# A nanobody against NHP2-like protein 1 homolog

An arginine stands among valines and a proline in a loop of the target, NHP2-like protein 1 homolog, placing a positive charge beside a hydrophobic patch. All structures and outcomes described here are computed rather than measured.

Target sequence: MADSSNNEKAKPLADSKLTLTILDLIQQSNNLGQLKKGANECTKAVSRSTAEFVVLAADAEPLEILLHIPLLCEDKNIPYVFVSSKSELGRACDVSRPVVACAVTVDDKSQLKSQITNVKDSLDRLWIV

Starting nanobody: DVQLVESGGGLVQPGGSLRLSCAASGRTSSIYAMGWFRQAPGKEREFIGAIIVSSGSTYYALSEKGRFTISRDNSKNTLYLQMNSLRPEDTAVYYCAALADTDGGSGLYLVYWGQGTLVTVSS

A model of the two together, with the target as the first chain:
């Protein structure tokens, strides 16, 4: 049973409004080929500094085995955020299974550049006390 | 598709040391991370730490302060937990977990668990 223990480790957590914005951007990013799906592909994108930002699912079980991704993001200065539902993240990624991690990738010519920048600004504000 | 078998548990006196092993078999090339958990009777499962297979990087639970060390032998697909300065509070069943990813970048994860090995720390 999921309870508040994941809540302490899954930070920062997007509120409902920011979650909808993020999931919509993920869907658009996937349509343009700017999305890496899954923990392994996300880790590669962060390591190679090809990720704009990373989204993780707070209801992943066990969550702890994914927490290397936040540490790597902090090392690479790549913003990250948790959303509450791996099922909803999976739908935004256009897959029939839950997704626990994904990364929106860098593309200097992307039509989504301003939307990505706006989300990254929102994520930066989550880190300010 | 992945099987994990822990070994090395047993009875040990306080202050003693013990090394646990977790042998992975099957489709081991899909494993991207492995970790150790434990569960004492009547308590929730507790994370100890993990290793990322590709980089060898380790990370530990914040509560874990240097008594336990995780390592992996890539040639044998075997994860180790070295436990030093054992205390009665370390008595638990210790579990190995592996996080595997499917080929082709689909990005989904599969979690495999071992059967556990009992560690009892008692004088």
């Amino acid at each position: 049973m999921a309870d508040s223990s994941n809540n302490e480790k899954a930070k920062p957590l997007a509120d409902s409004k920011l979650t909808l914005t993020i999931l919509d951007l993920i869907q658009q990013s996937n349509n343009l080929g700017q999305l890496k799906k899954g923990a392994n592909e996300c880790t590669k994108a962060v390591s190679r500094s090809t990720a704009e930002f990373v989204v993780l699912a707070a209801d992943a079980e066990p969550l702890e085995i994914l927490l290397h991704i936040p540490l790597l993001c902090e090392d690479k200065n790549i913003p990250y955020v948790f959303v509450s539902s791996k099922s909803e993240l999976g739908r935004a990624c256009d897959v029939s299974r839950p997704v626990v991690a994904c990364a929106v990738t860098v593309d200097d010519k992307s039509q989504l550049k301003s939307q990505i920048t706006n989300v990254k600004d929102s994520l930066d504000r989550l880190w300010i006390v | 598709d992945v099987q994990l078998v822990e070994s090395g548990g047993g009875l040990v006196q306080p202050g003693g040391s013990l090394r646990l092993s977790c042998a992975a078999s099957g489709r081991t090339s899909s494993i991207y991370a492995m970790g150790w958990f434990r569960q004492a009777p009547g308590k929730e499962r507790e994370f100890i730490g993990a290793i990322i297979v590709s980089s060898g990087s380790t990370y530990y639970a914040l509560s874990e302060k240097g008594r336990f060390t995780i390592s992996r032998d890539n040639s044998k697909n075997t994860l180790y937990l070295q436990m030093n300065s054992l205390r009665p509070e370390d008595t638990a069943v210790y579990y190995c977990a592996a996080l595997a990813d499917t080929d082709g970048g689909s990005g989904l994860y599969l979690v495999y668990w071992g059967q556990g090995t009992l560690v009892t720390v008692s004088s």

Numbering is sequential along each chain, without an antibody scheme. Each trial mutates the parent, the best nanobody so far, whose binding loops are CDR1, CDR2 and CDR3.

## Trial 1: Y59R, L99I and S106R

Y59R, L99I and S106R move predicted binding downward. In the parent, CDR2's Y59 hydrogen-bonds to the backbone of target E64 and I65, CDR3's L99 rests on target I65, and S106 grazes target K37 and R97. Added positive charge may be unwelcome, but the variant cannot be placed reliably.

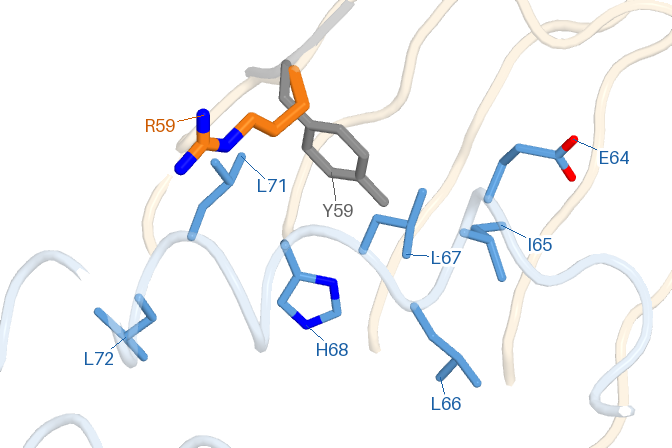
Y59R overlaid on the parent's pose (old side chain gray, new orange), with target E64, I65 and H68 in blue. Here and below, any dashes link polar atoms that lie close in one sampled model; the discussion ignores those that don't recur across predictions.

## Trial 2: L99F and D101I

The L99F, D101I variant seems, in the model, to bind less strongly than the parent. Its placement is uncertain, but isoleucine cannot reproduce the hydrogen bond from CDR3's D101 to the backbone of target N40, and phenylalanine may crowd target I65.

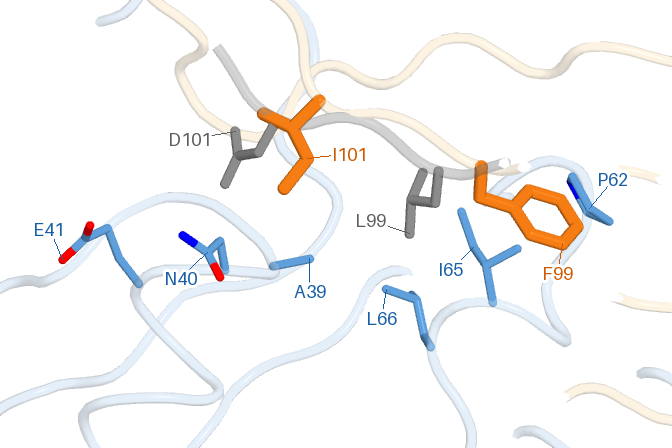
D101I and L99F near target N40 and I65.

## Trial 3: S106D, L108I and V111Y

With S106D, L108I and V111Y in CDR3, predicted affinity goes down. The parent's L108 lies against target R97, and its V111 against target P62. Tyrosine may be too bulky there, though no dependable structure confirms this.

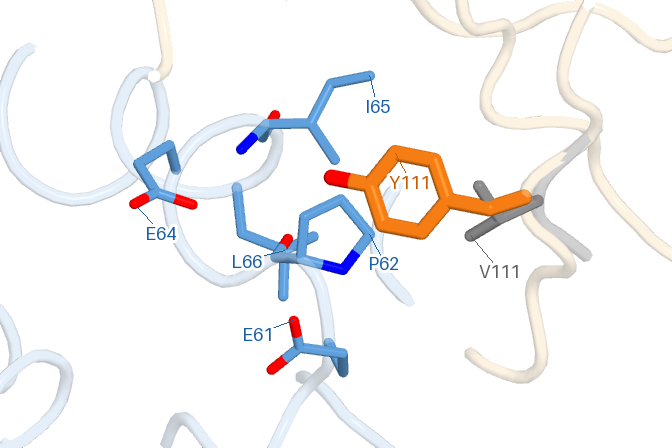
V111Y overlaid on the parent's pose near target E61 and P62.

## Trial 4: G35R, Y59W and L99F

According to the structural model, G35R, Y59W and L99F decrease binding. All three enlarge residues near target I65, which CDR1's G35 only brushes in the parent. Crowding is plausible, but the new contacts are unresolved.

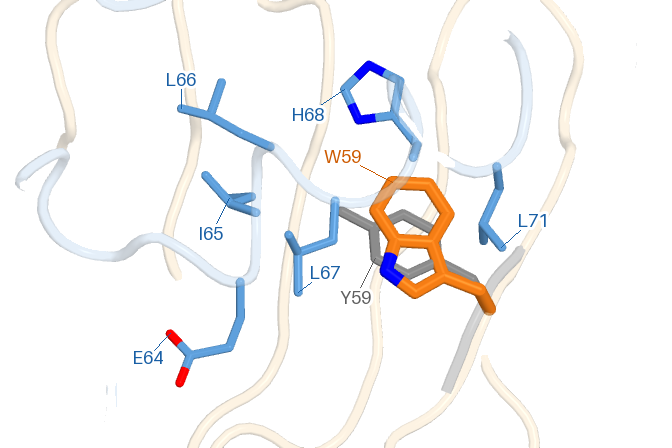
Y59W overlaid on the parent's pose near target I65, L67 and H68.

## Trial 5: S30N, A50I and L108G

Against the parent, the S30N, A50I, L108G variant is predicted to be stronger, and it becomes the new parent. Binder N30 makes no lasting contact, I50 skims target E64, I65 and H68, and G108 trades packing on target R97 for light contact along that loop. These contacts do not explain the gain.

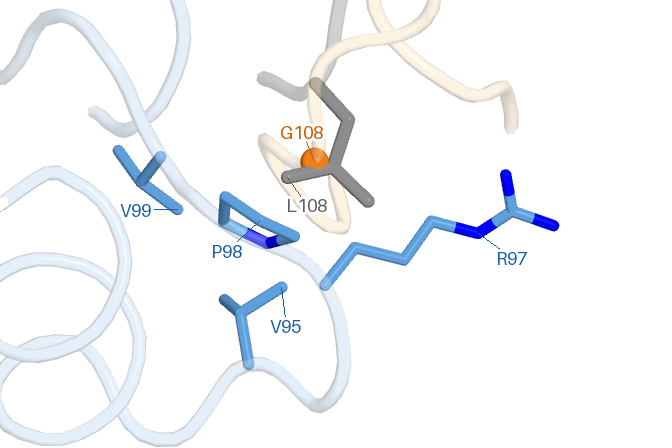
L108G beside target V95, R97, P98 and V99.

## Trial 6: D101S, G107M and Y109E

D101S, G107M and Y109E are expected to make the nanobody bind worse. Binder S101 still hydrogen-bonds to target N40, and M107 meets target R97. However, E109 turns to target A39, abandoning the tyrosine's contacts with target E61, I65, K86 and V100, which may outweigh the additions.

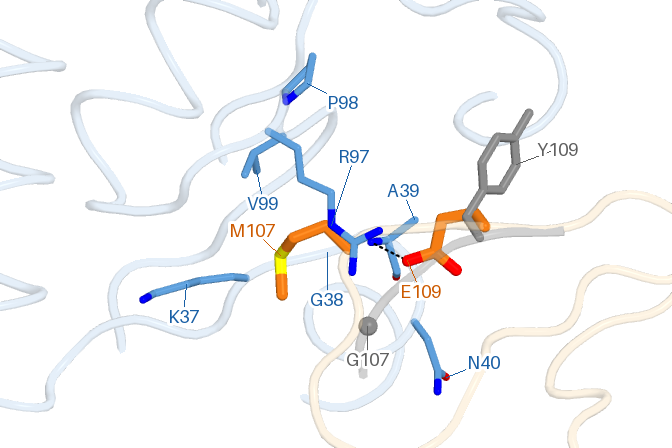
Y109E and G107M near target A39 and R97, with the parent overlaid on the new pose.

## Trial 7: T102G and L110E

T102G and L110E move predicted binding upward, and both are carried forward. Glycine gives up the threonine's packing on target R97, while glutamate turns a glancing contact with that arginine into a salt bridge. Charge pairing is a likely contributor, although neither mutation is tested alone.

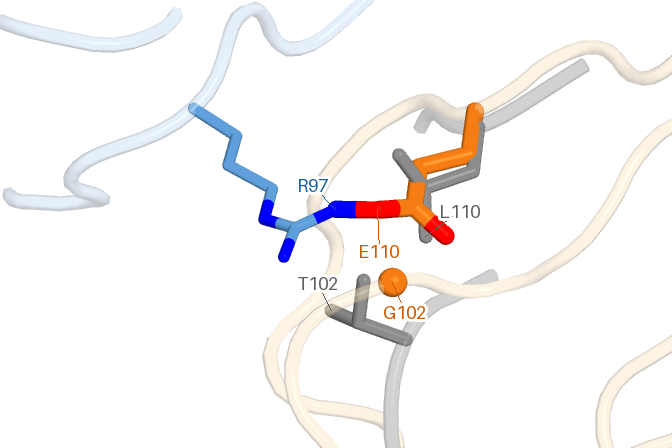
L110E and T102G beside target R97.

## Trial 8: N30S, I50A and E110F

The N30S, I50A, E110F variant seems, by computation, to bind far less strongly than the parent. It has no trustworthy pose. Alanine shortens a side chain that rested on target I65 and H68, and phenylalanine cannot form the salt bridge to target R97, perhaps the greater loss.

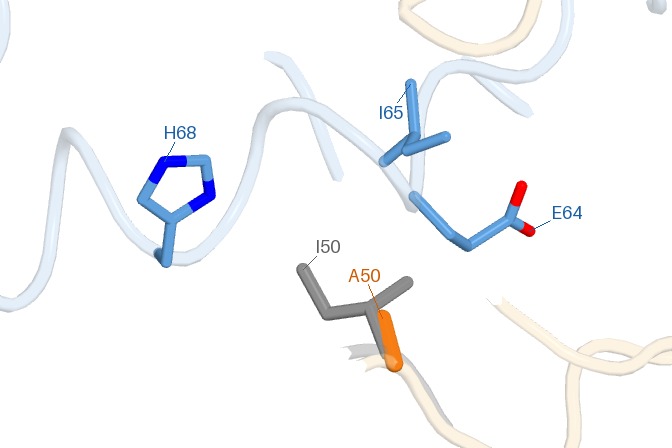
I50A overlaid on the parent's pose near target E64, I65 and H68.

## Trial 9: S55G and Y109V

With S55G and Y109V, predicted affinity falls sharply. CDR2 position 55 has no stable contact either way. The parent's Y109 hydrogen-bonds to the backbone of target E61 and P98, whereas V109 settles on target I65. The nanobody shifts, and its framework residues F37 and F47 leave target P62 and E64.

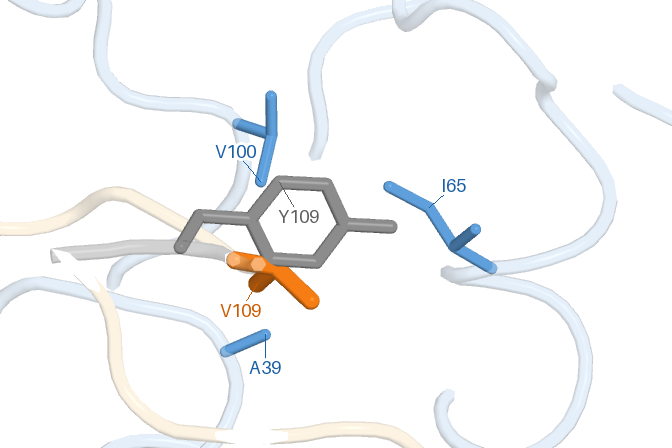
Y109V near target I65 and V100, with the parent overlaid on the new pose.

## Trial 10: I50A, S55G and Y109V

According to the structural model, I50A, S55G and Y109V greatly increase binding, and all three are kept. Binder V109 retains the backbone hydrogen bond to target P98 and packs against target P98 and V100. A50 loses contact and Y32 leaves target H68, but binder N30, Y32 and F37 gain contacts with target N40, I69 and I65, respectively.

Only I50A separates this variant from trial 9, so alanine accounts for the reversal in this background. The smaller residue probably lets the nanobody seat differently around target I65.

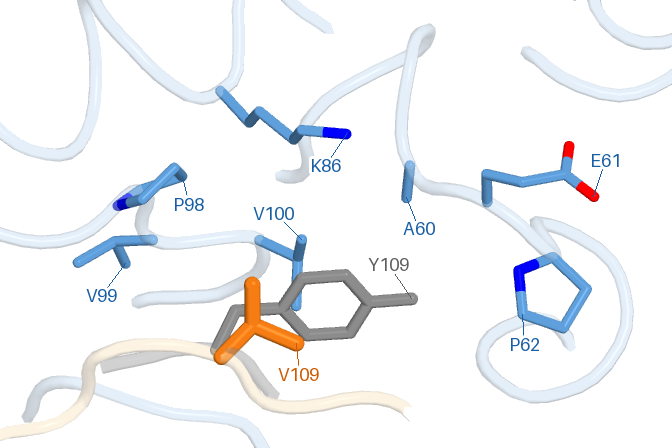
Y109V beside target E61, P98 and V100.

## Trial 11: D101I and G108A

Against the parent, the D101I, G108A variant is predicted to be far weaker. The parent's D101 hydrogen-bonds to the backbone of target A39 and N40 and to the latter's side chain. Isoleucine cannot do this, and alanine may crowd the target's R97 loop. The resulting arrangement is uncertain.

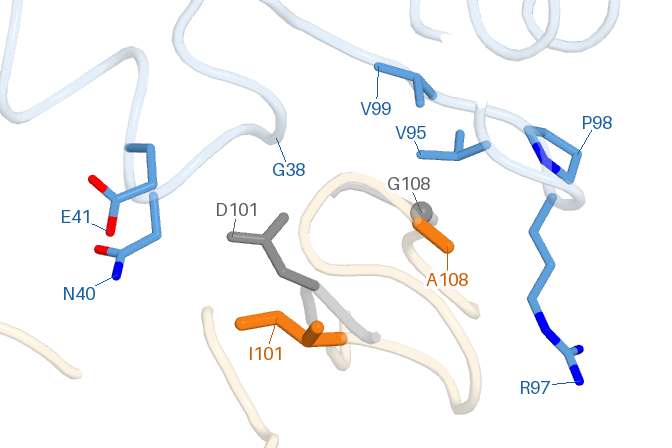
D101I and G108A near target G38, N40 and R97.

## Trial 12: Y32F, I52L and E110P

Y32F, I52L and E110P are expected to make the nanobody bind much worse. No reliable complex emerges. Phenylalanine lacks the hydroxyl linking CDR1 to target T43, leucine reshapes a side chain touching target H68, and proline cannot pair with the charge of target R97. Any could contribute.

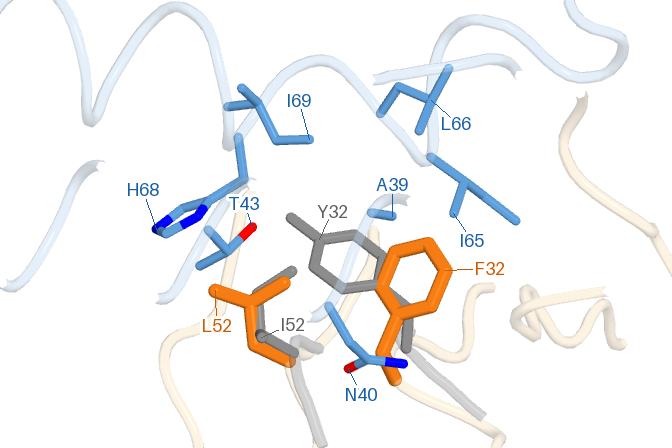
Y32F and I52L overlaid on the parent's pose near target T43 and H68.

## Trial 13: N30S, Y32F and V109Y

N30S, Y32F and V109Y move predicted binding steeply downward. Binder S30 loses the hydrogen bond to target N40, and F32 loses target T43 and I69. Y109 regains target E61 but releases target P98. The unchanged binder D101 also loses its bonds to the target backbone, suggesting that these loops support each other.

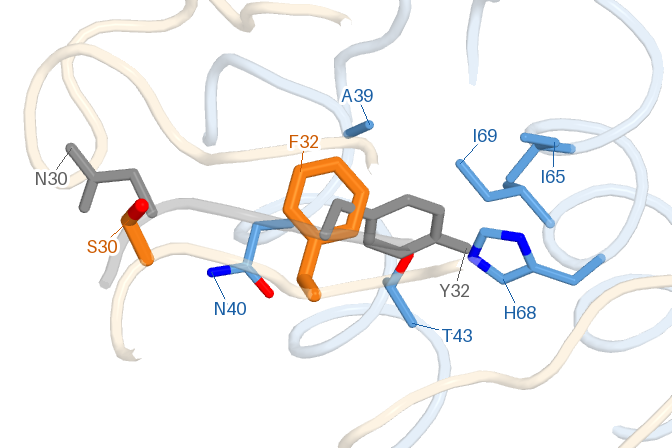
Y32F and N30S near target N40, T43 and I69.

## Trial 14: Y59L and A97Q

The Y59L, A97Q variant seems, in the model, to bind far less strongly. Leucine cannot make the tyrosine's hydrogen bonds and lies instead against target L71, L72 and D75, while binder Q97 merely brushes target E64. The nanobody shifts, losing contacts through its N30, Y32 and F37.

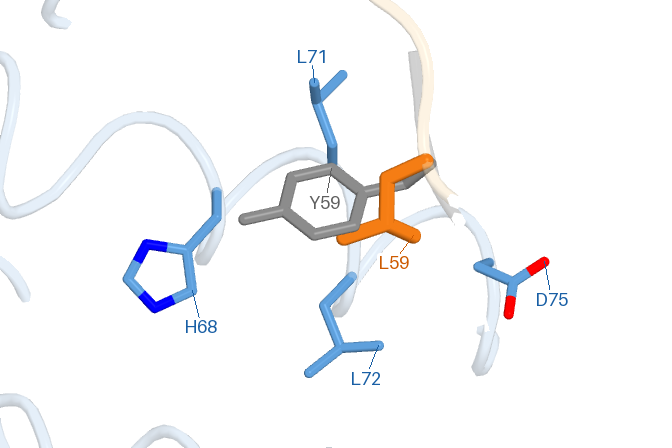
Y59L near target L71, L72 and D75, with the parent overlaid on the new pose.

## Trial 15: N30Y, Y32W and G102L

With N30Y, Y32W and G102L, predicted affinity drops substantially. Binder Y30 and L102 make no steady contact, and W32 exchanges target T43 and I69 for target L66 and H68. Binder D103 gains a salt bridge to target R97, apparently too little to offset lost hydrogen bonds, including those from binder D101 to the target backbone.

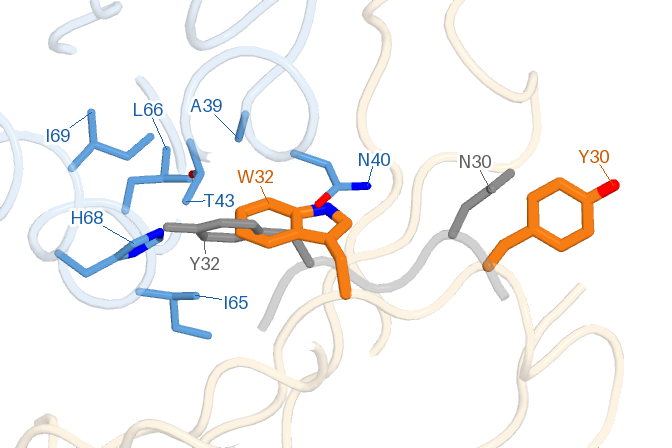
Y32W and N30Y near target N40, T43 and H68.

## Trial 16: Y32F and V109M

According to the structural model, Y32F and V109M greatly decrease binding. Binder F32 again lacks contact with target T43 and I69, while M109 touches target V100 but loses target P98. Preserving hydrophobic character appears insufficient when hydrogen bonds disappear at both positions.

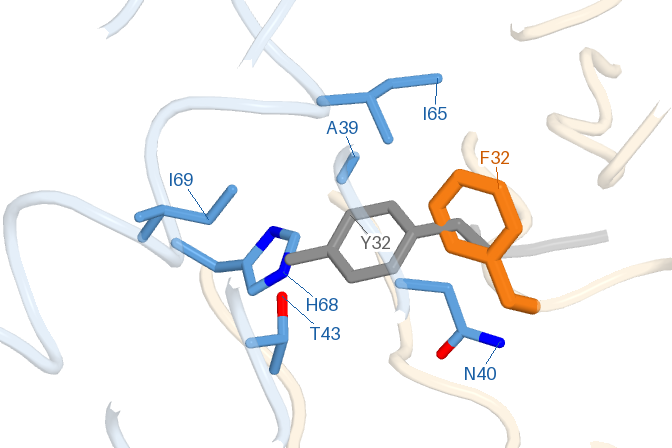
Y32F near target A39, N40 and T43.

## The resulting design

The best design comes from trial 10 and is predicted to bind far better than the start. It carries S30N, S55G, T102G, L108G, Y109V and L110E, with position 50 restored to alanine.

Final nanobody: DVQLVESGGGLVQPGGSLRLSCAASGRTSNIYAMGWFRQAPGKEREFIGAIIVSGGSTYYALSEKGRFTISRDNSKNTLYLQMNSLRPEDTAVYYCAALADGDGGSGGVEVYWGQGTLVTVSS

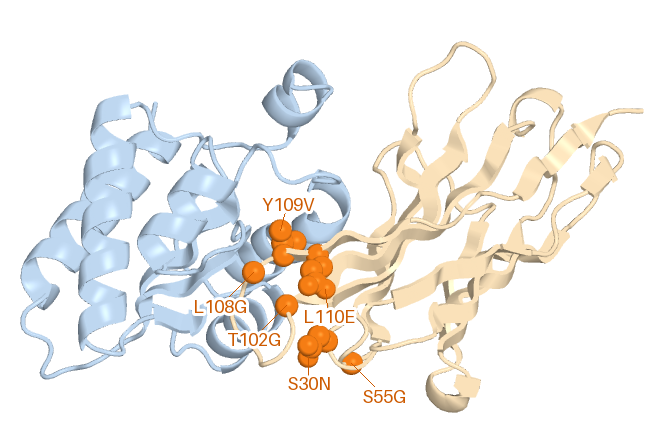
The final complex, with the target pale blue, the binder pale orange and side chains that differ from the start as orange spheres.

## What this target wants

The predictions favor polar anchors surrounded by hydrophobic packing. Binder Y32 hydrogen-bonds to target T43, Y59 to the backbone of target E64 and I65, and D101 to target A39 and N40. Binder E110 and R45 pair with target R97 and E61. Around them, binder F37, F47, I52, L99, V111 and W113 cover the target's P62 to H68 segment.

A compact valine at binder position 109 suits target P98 and V100 when position 50 is alanine rather than isoleucine. Because mutations come in groups, most individual preferences remain inferences. Taken together, the predictions favor keeping both tyrosine hydroxyls and both acidic anchors, and avoiding added bulk around target P62 and I65.